Q: The target is the bacterial ribonuclease VapC: MVLVDSSVWIDYFNGVPTAECDALDTLLGNELVLIGDLILTEVLQGFRTDAAYRQARTLLEPLTLCRLGGRKIALAAADHYRYLRRRGVTVRKTIDVIIASYCLLHDVELLHVDRDFDAIEQHLGLRVHRLV

The starting minibinder is: MNKYSKYSDEELIWIKRRLKSGPSFLLFKELEKRGLLSEEEKKKFEKMPRSKETEKILKELEEIKKQ

Co-folded model of the target and the binder:
């Protein structure tokens, strides 16, 4: 099972021709995709027409939902952020540390296109979904 | 270009005709881009659940091409 970051979802729905978007399409076809609750909000809030919103929602609603909120993830994310900062790494967005913390605690691969996750992989052992 | 860009119109139509439900989002967009969807099909597929069948049908096409 693979958790897919908002950046890949946004590119996918915008038709951006990337290897990550092709991987997402394959993962969806094999029922291997997880979506986080905060990721669902971040992706859906960006649609400017009702038609595009409903199309995206029809695709996303059947996916297995991961709860990214809650005490356990919140404390892990705070610890991970402080750990990274002590090593000279500042993650720009708190949601990225939360997403990574979920993946670390549940042993879930992440599909992403964000350099901040590269640093988390390097320093905390985040498993990243590799493209073929 | 997405992963369906390498297939001919005939190959994409072959896949479309074998789907019992709607195509994956990327296949839908490629068919639309090439003008391979009637207005009835566009309306039908916009309202259908996305089908996991697309990957199965694609694999069948690739096996046929190896022969």
């Amino acid at each position: 099972m693979v958790l897919v970051d908002s950046s890949v979802w946004i590119d996918y729905f915008n038709g951006v021709p990337t290897a990550e978007c092709d991987a997402l399409d394959t993962l969806l076809g094999n029922e291997l995709v997880l979506i986080g609750d905060l990721i669902l909000t971040e992706v859906l809030q960006g649609f400017r027409t009702d038609a595009a919103y409903r199309q995206a929602r029809t695709l996303l609603e059947p996916l297995t939902l991961c709860r990214l909120g809650g005490r356990k993830i919140a404390l892990a994310a705070a610890d991970h952020y402080r750990y990274l900062r002590r090593r000279g790494v500042t993650v720009r967005k708190t949601i990225d540390v939360i997403i990574a913390s979920y993946c670390l605690l549940h042993d879930v691969e992440l599909l992403h296109v964000d350099r901040d996750f590269d640093a988390i992989e390097q320093h905390l052992g985040l498993r990243v979904h590799r493209l073929v | 270009m997405n992963k369906y860009s390498k297939y001919s119109d005939e190959e994409l139509i072959w896949i479309k005709r074998r789907l019992k439900s709607g195509p994956s989002f990327l296949l839908f967009k490629e068919l639309e881009k090439r003008g391979l969807l009637s207005e009835e099909e566009k309306k039908k597929f916009e309202k259908m659940p996305r089908s996991k069948e697309t990957e199965k049908i694609l694999k069948e096409l690739e096996e046929i091409k190896k022969q």

A: All structures and outcomes here are computed, not measured, with each effect drawn from comparing predicted interfaces.

Q: Binder Phe28, in helix 2, has no dependable contacts because the starting design cannot be confidently placed. Would Phe28Met hurt the grip?

A: No, predicted binding holds about steady. The placement remains uncertain, and the starting design stays.

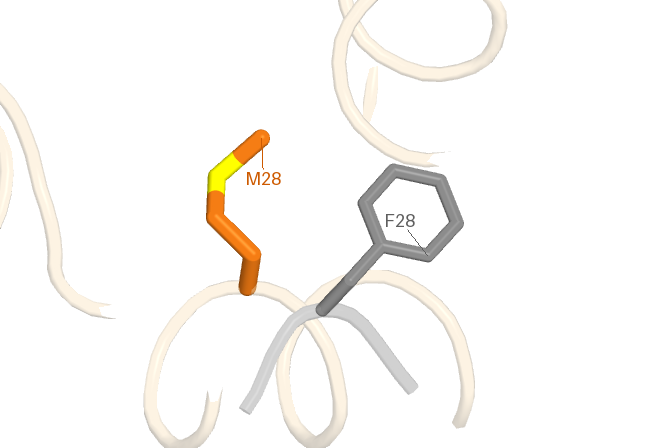
Phe28Met, old side chain gray and new orange, with no target residue (blue in close-ups) near enough to draw. Dashes in these pictures mark polar contacts in a single prediction; some don't hold up in repeat predictions, and the text doesn't count them.

Q: Do Phe25Trp in helix 2 and Lys47Leu in helix 3, also without known contacts, reduce the hold?

A: No, the modelled hold becomes firmer, making this the best design so far. Trp25 packs against target Tyr12, Phe13 and Gln55 and hydrogen-bonds to Phe13's backbone, while Leu47 grazes Gln55. Tryptophan's broad ring and NH donor plausibly suit this aromatic patch, though neither mutation is tested alone.

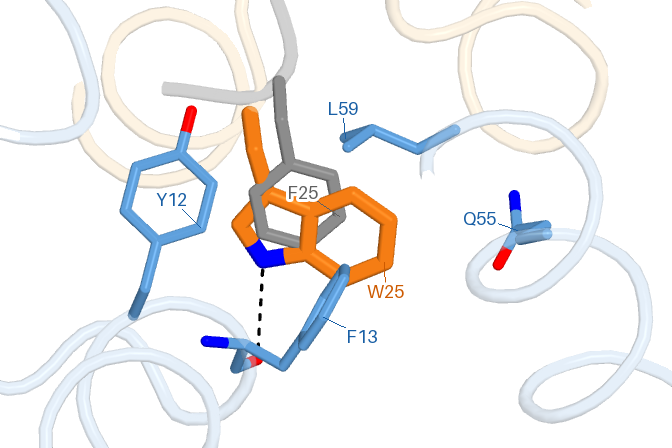
Phe25Trp beside target Tyr12, Phe13 and Gln55.

Q: Binder loop residue Arg50 has no lasting contact. Which direction does binding move with Arg50His?

A: Nowhere much, in the prediction. His50 rests against target Leu28, apparently adding little, and is not kept.

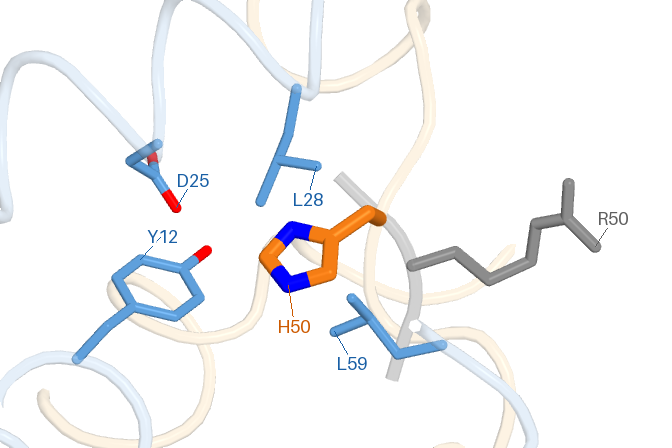
Arg50His near target Tyr12 and Leu28.

Q: Binder Leu26, in helix 2, lies against target Tyr12, Cys21 and Asp25, and Leu47 brushes target Gln55. Would Leu26Val with Leu47Ile hurt?

A: Yes, predicted binding weakens greatly, and no reliable placement remains. Valine may be too short, and both replacements branch near the backbone, which helices tolerate less well.

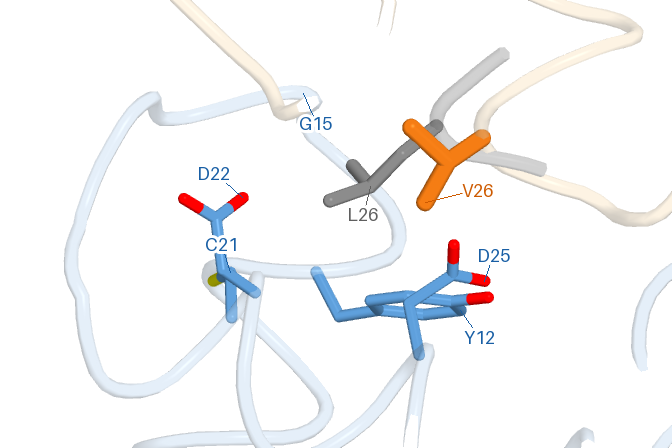
Leu26Val near target Tyr12, Cys21 and Asp25.

Q: Binder Glu46, in helix 3, touches target Gln55 and hydrogen-bonds to it through the backbone. Does Glu46His, with Leu26Tyr at the same leucine, reduce the hold?

A: Yes, the computed hold drops sharply, leaving the pose uncertain. Tyrosine may be too bulky for leucine's place, but His46 could also be responsible.

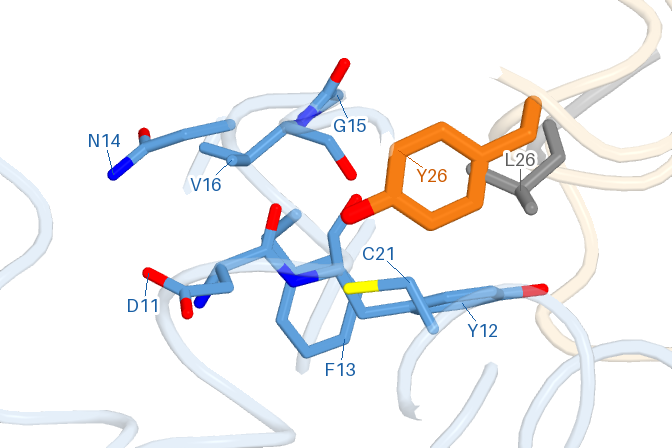
Leu26Tyr overlaid on the earlier pose, near target Tyr12 and Cys21.

Q: Binder loop residue Tyr4 hydrogen-bonds to target Asp25, Trp25 sits on the aromatic patch, and Glu46 meets target Gln55. Which way does binding move with Tyr4Lys, Trp25Tyr and Glu46Lys?

A: Far downward in the prediction, with no trustworthy pose. Losing the tyrosine hydroxyl or the indole could matter, but the effects cannot be separated.

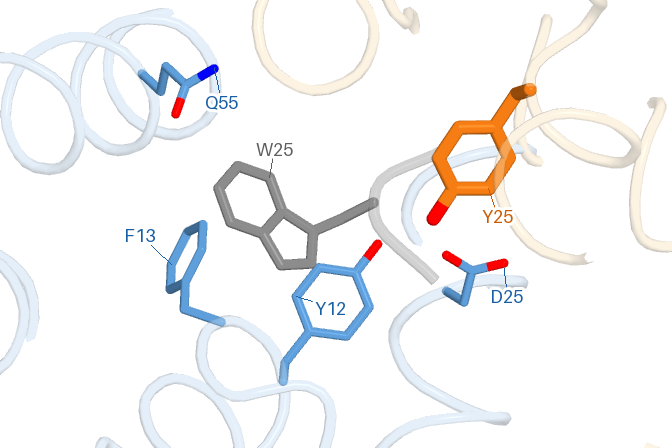
Trp25Tyr overlaid on the earlier pose, near target Tyr12 and Phe13.

Q: Binder Lys29, in helix 2, skims target Phe13 and Gly15. Glu55, in helix 4, contacts target Thr26 and Gly29, near the like-charged Asp25. Would Lys29Glu with Glu55Gln hurt?

A: Yes, expected binding is much weaker, and the placement becomes unreliable. Any relief from neutralizing Glu55 seems outweighed, perhaps because Glu29 brings new negative charge toward an acidic surface.

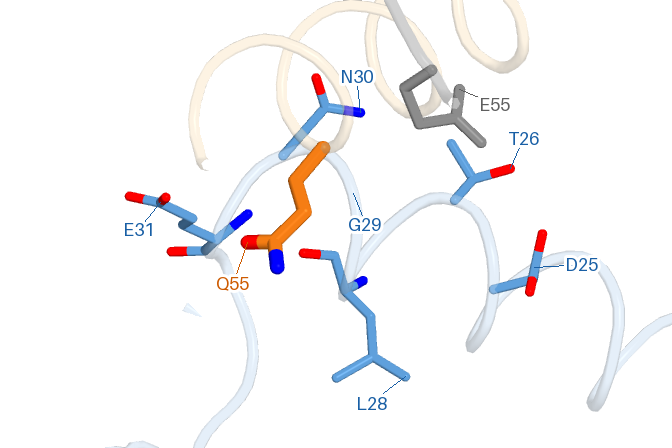
Glu55Gln overlaid on the earlier pose, near target Asp25, Thr26 and Gly29.

Q: Binder loop residue Lys3 forms a salt bridge with target Asp25 and hydrogen bonds with Asp22 and Thr26. Glu46 meets target Gln55, and loop residue Pro49 has no stable contact. Do Lys3Arg, Glu46Ser and Pro49Ile reduce the hold?

A: No, the predicted hold becomes much firmer, and this is now the best design so far. Arg3 retains those bonds and adds packing against Thr26, Ser46 keeps the backbone bond to Gln55, and Ile49 grazes target Leu59. Binder Glu55 also no longer sits close to Asp25. Arginine's broad charged tip may suit this acidic patch, but the credit is shared.

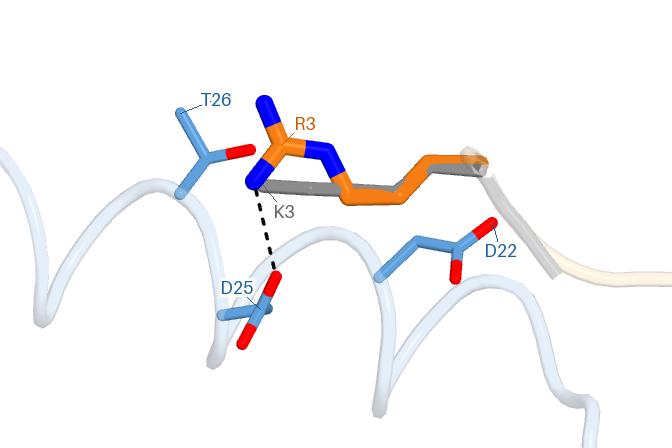
Lys3Arg beside target Asp22, Asp25 and Thr26.

Q: Binder Lys29 now just brushes target Phe13, and Glu55 rests on target Gly29. Where does binding go with Lys29Tyr and Glu55Ser?

A: Steeply downward in the model, without a dependable pose. Serine may be too short to cover Gly29, or Tyr29 may crowd the interface.

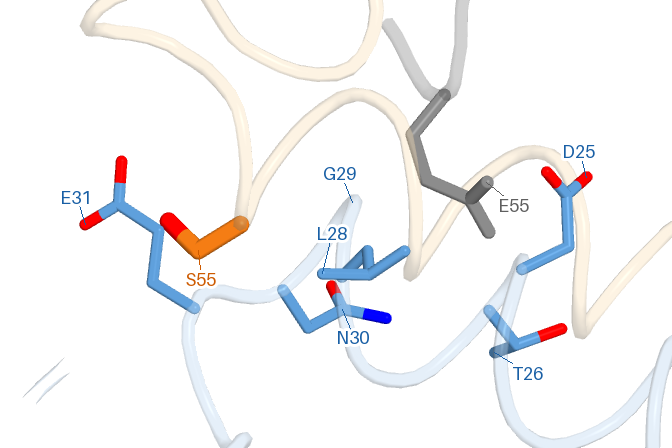
Glu55Ser overlaid on the earlier pose, near target Thr26 and Gly29.

Q: Binder Arg3 bonds to the acidic patch, Ile49 grazes target Leu59, and Glu55 covers target Gly29. Would Arg3Phe, Ile49Val and Glu55Asp hurt?

A: Yes, predicted binding falls heavily, and the pose is uncertain. Phenylalanine cannot form the salt bridge, a likely cost, although the two shortened side chains may contribute.

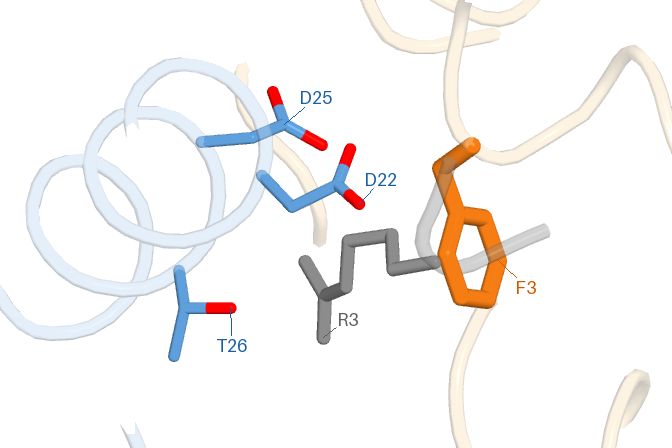
Arg3Phe near target Asp22, Asp25 and Thr26.

Q: Binder Met1 lightly touches target Pro17. Does Met1Ala, with Arg3Gln at that salt-bridging arginine, reduce the hold?

A: Yes, the computed hold is greatly reduced, with no reliable placement. Glutamine can hydrogen-bond but is uncharged, suggesting position 3 needs positive charge, though Ala1 is not ruled out.

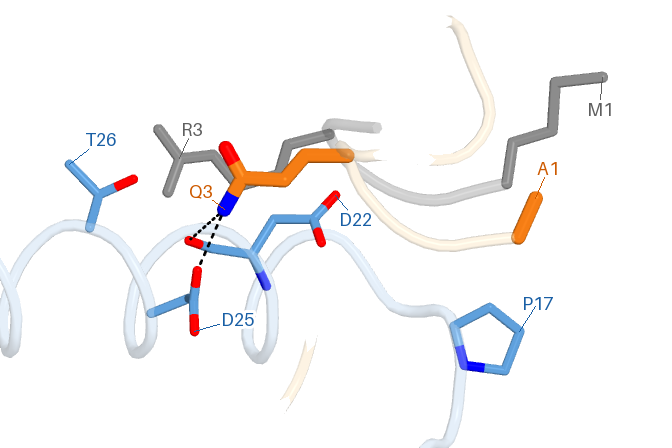
Arg3Gln and Met1Ala near target Pro17, Asp22 and Asp25.

Q: Binder loop residue Met48 makes no consistent contact. Which direction does binding move with Met48Asn?

A: Upward in the prediction, so this becomes the best design so far. Asn48 has no lasting contact either, but binder Trp25 gains a hydrogen bond to target Tyr12's backbone. The effect is presumably indirect, perhaps through loop shape.

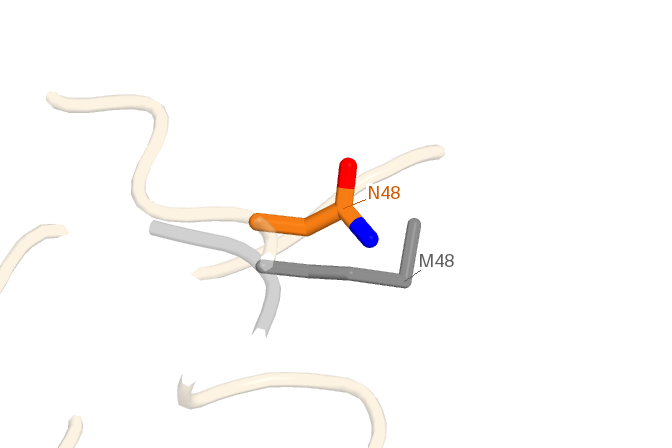
Met48Asn, with no target residue close enough to draw.

Q: Binder Glu55 still rests on target Gly29. Would Glu55Asn alone hurt?

A: Yes, predicted binding weakens. Asn55 stays on Gly29 and hydrogen-bonds to target Asn30 and Thr26's backbone, but binder Lys52 loses its packing against target Glu31. The shorter side chain may shift helix 4, costing more than the new bonds return.

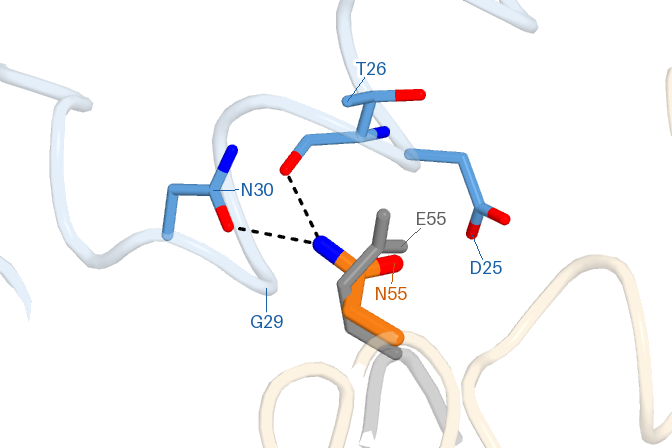
Glu55Asn beside target Thr26, Gly29 and Asn30.

Q: Binder Leu26 contacts target Tyr12 and Asp25, and Lys59, in helix 4, hydrogen-bonds to target Asn30. Do Leu26Thr and Lys59Arg reduce the hold?

A: Yes, the modelled hold is far weaker and the pose unresolved. Valine, tyrosine and threonine at position 26 all accompany large losses, suggesting leucine's shape matters, though each comes with another mutation.

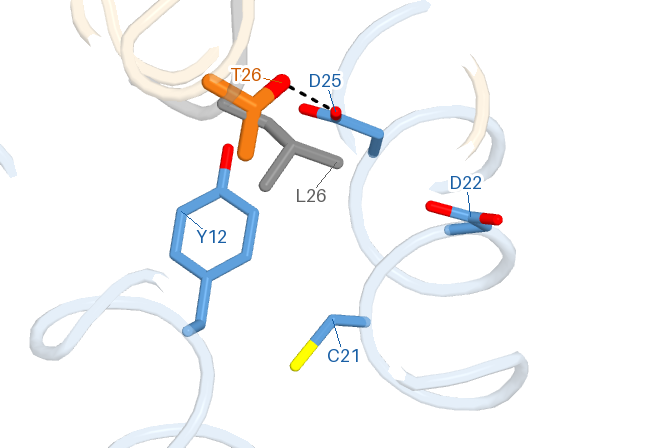
Leu26Thr near target Tyr12 and Asp25.

Q: Binder Lys29 now lacks a regular contact, while Ser51, in helix 4, touches target Leu28. Which way does binding move with Lys29His and Ser51His?

A: Downward, by prediction. His29 skims target Phe13, His51 hydrogen-bonds to target Tyr12 and packs against it, Leu28 and Leu59, and binder Trp25 reaches Leu59 too. These added contacts do not explain the decline.

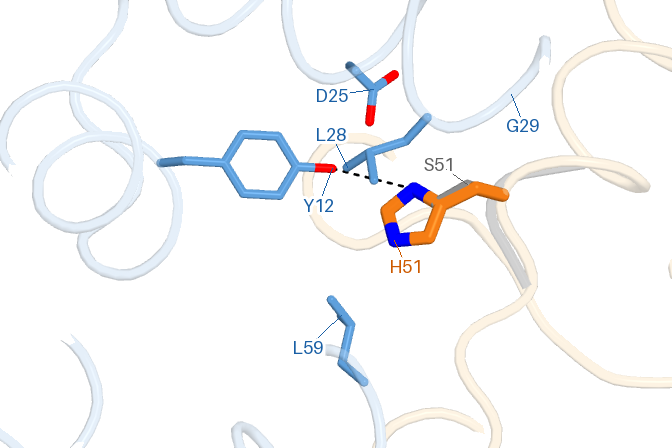
Ser51His among target Tyr12, Leu28 and Leu59.

Q: Binder loop residues Ser21 and Arg50 have no persistent contacts. Would Ser21Lys with Arg50His hurt?

A: No, predicted binding improves, and both are kept. Neither new residue settles against the target, so contacts offer no explanation. Arg50His alone changes little in the earlier design, which hints at Lys21 without isolating it.

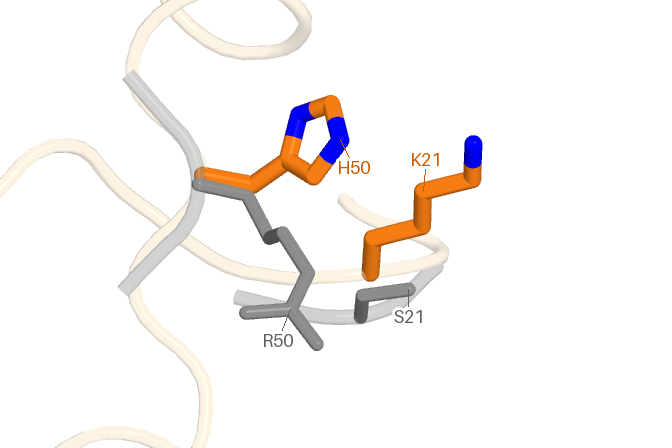
Ser21Lys and Arg50His, with no target residue close enough to draw.

Q: Which design is best overall?

A: That last variant, with a confident modelled interface and far better predicted binding than the start: MNRYSKYSDEELIWIKRRLKKGPSWLLFKELEKRGLLSEEEKKKFSLNIHSKETEKILKELEEIKKQ

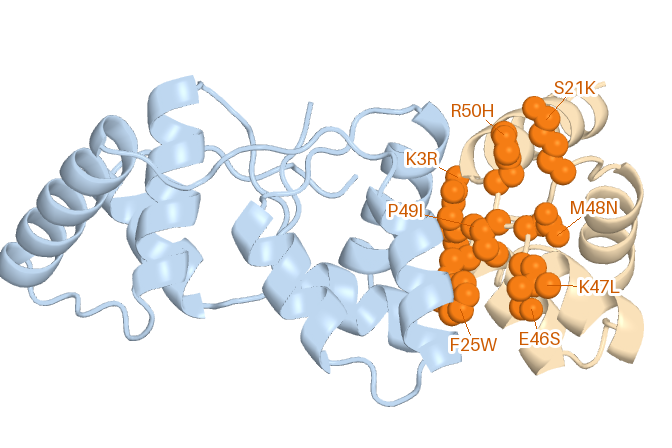
The final complex, target pale blue and binder pale orange, with changed side chains as orange spheres.

Q: What does this target want from a binder?

A: The predictions favor a large aromatic hydrogen-bond donor, Trp25, on target Tyr12 and Phe13, with Leu26 packed beside it. They favor positively charged Arg3 at target Asp22, Asp25 and Thr26, with the hydroxyl-bearing binder residues Tyr4 and Ser24 also bonding to Asp25. Binder Ser46 offers its backbone to target Gln55, small Ser51 meets target Leu28, Lys52 forms a salt bridge with target Glu31, and long Glu55 covers target Thr26 and Gly29.

They disfavor shortening Glu55 and, on evidence from combined mutations, removing position 3's charge or replacing Trp25 or Leu26. Extra contacts alone do not ensure better predicted binding, while loop changes away from the interface can help.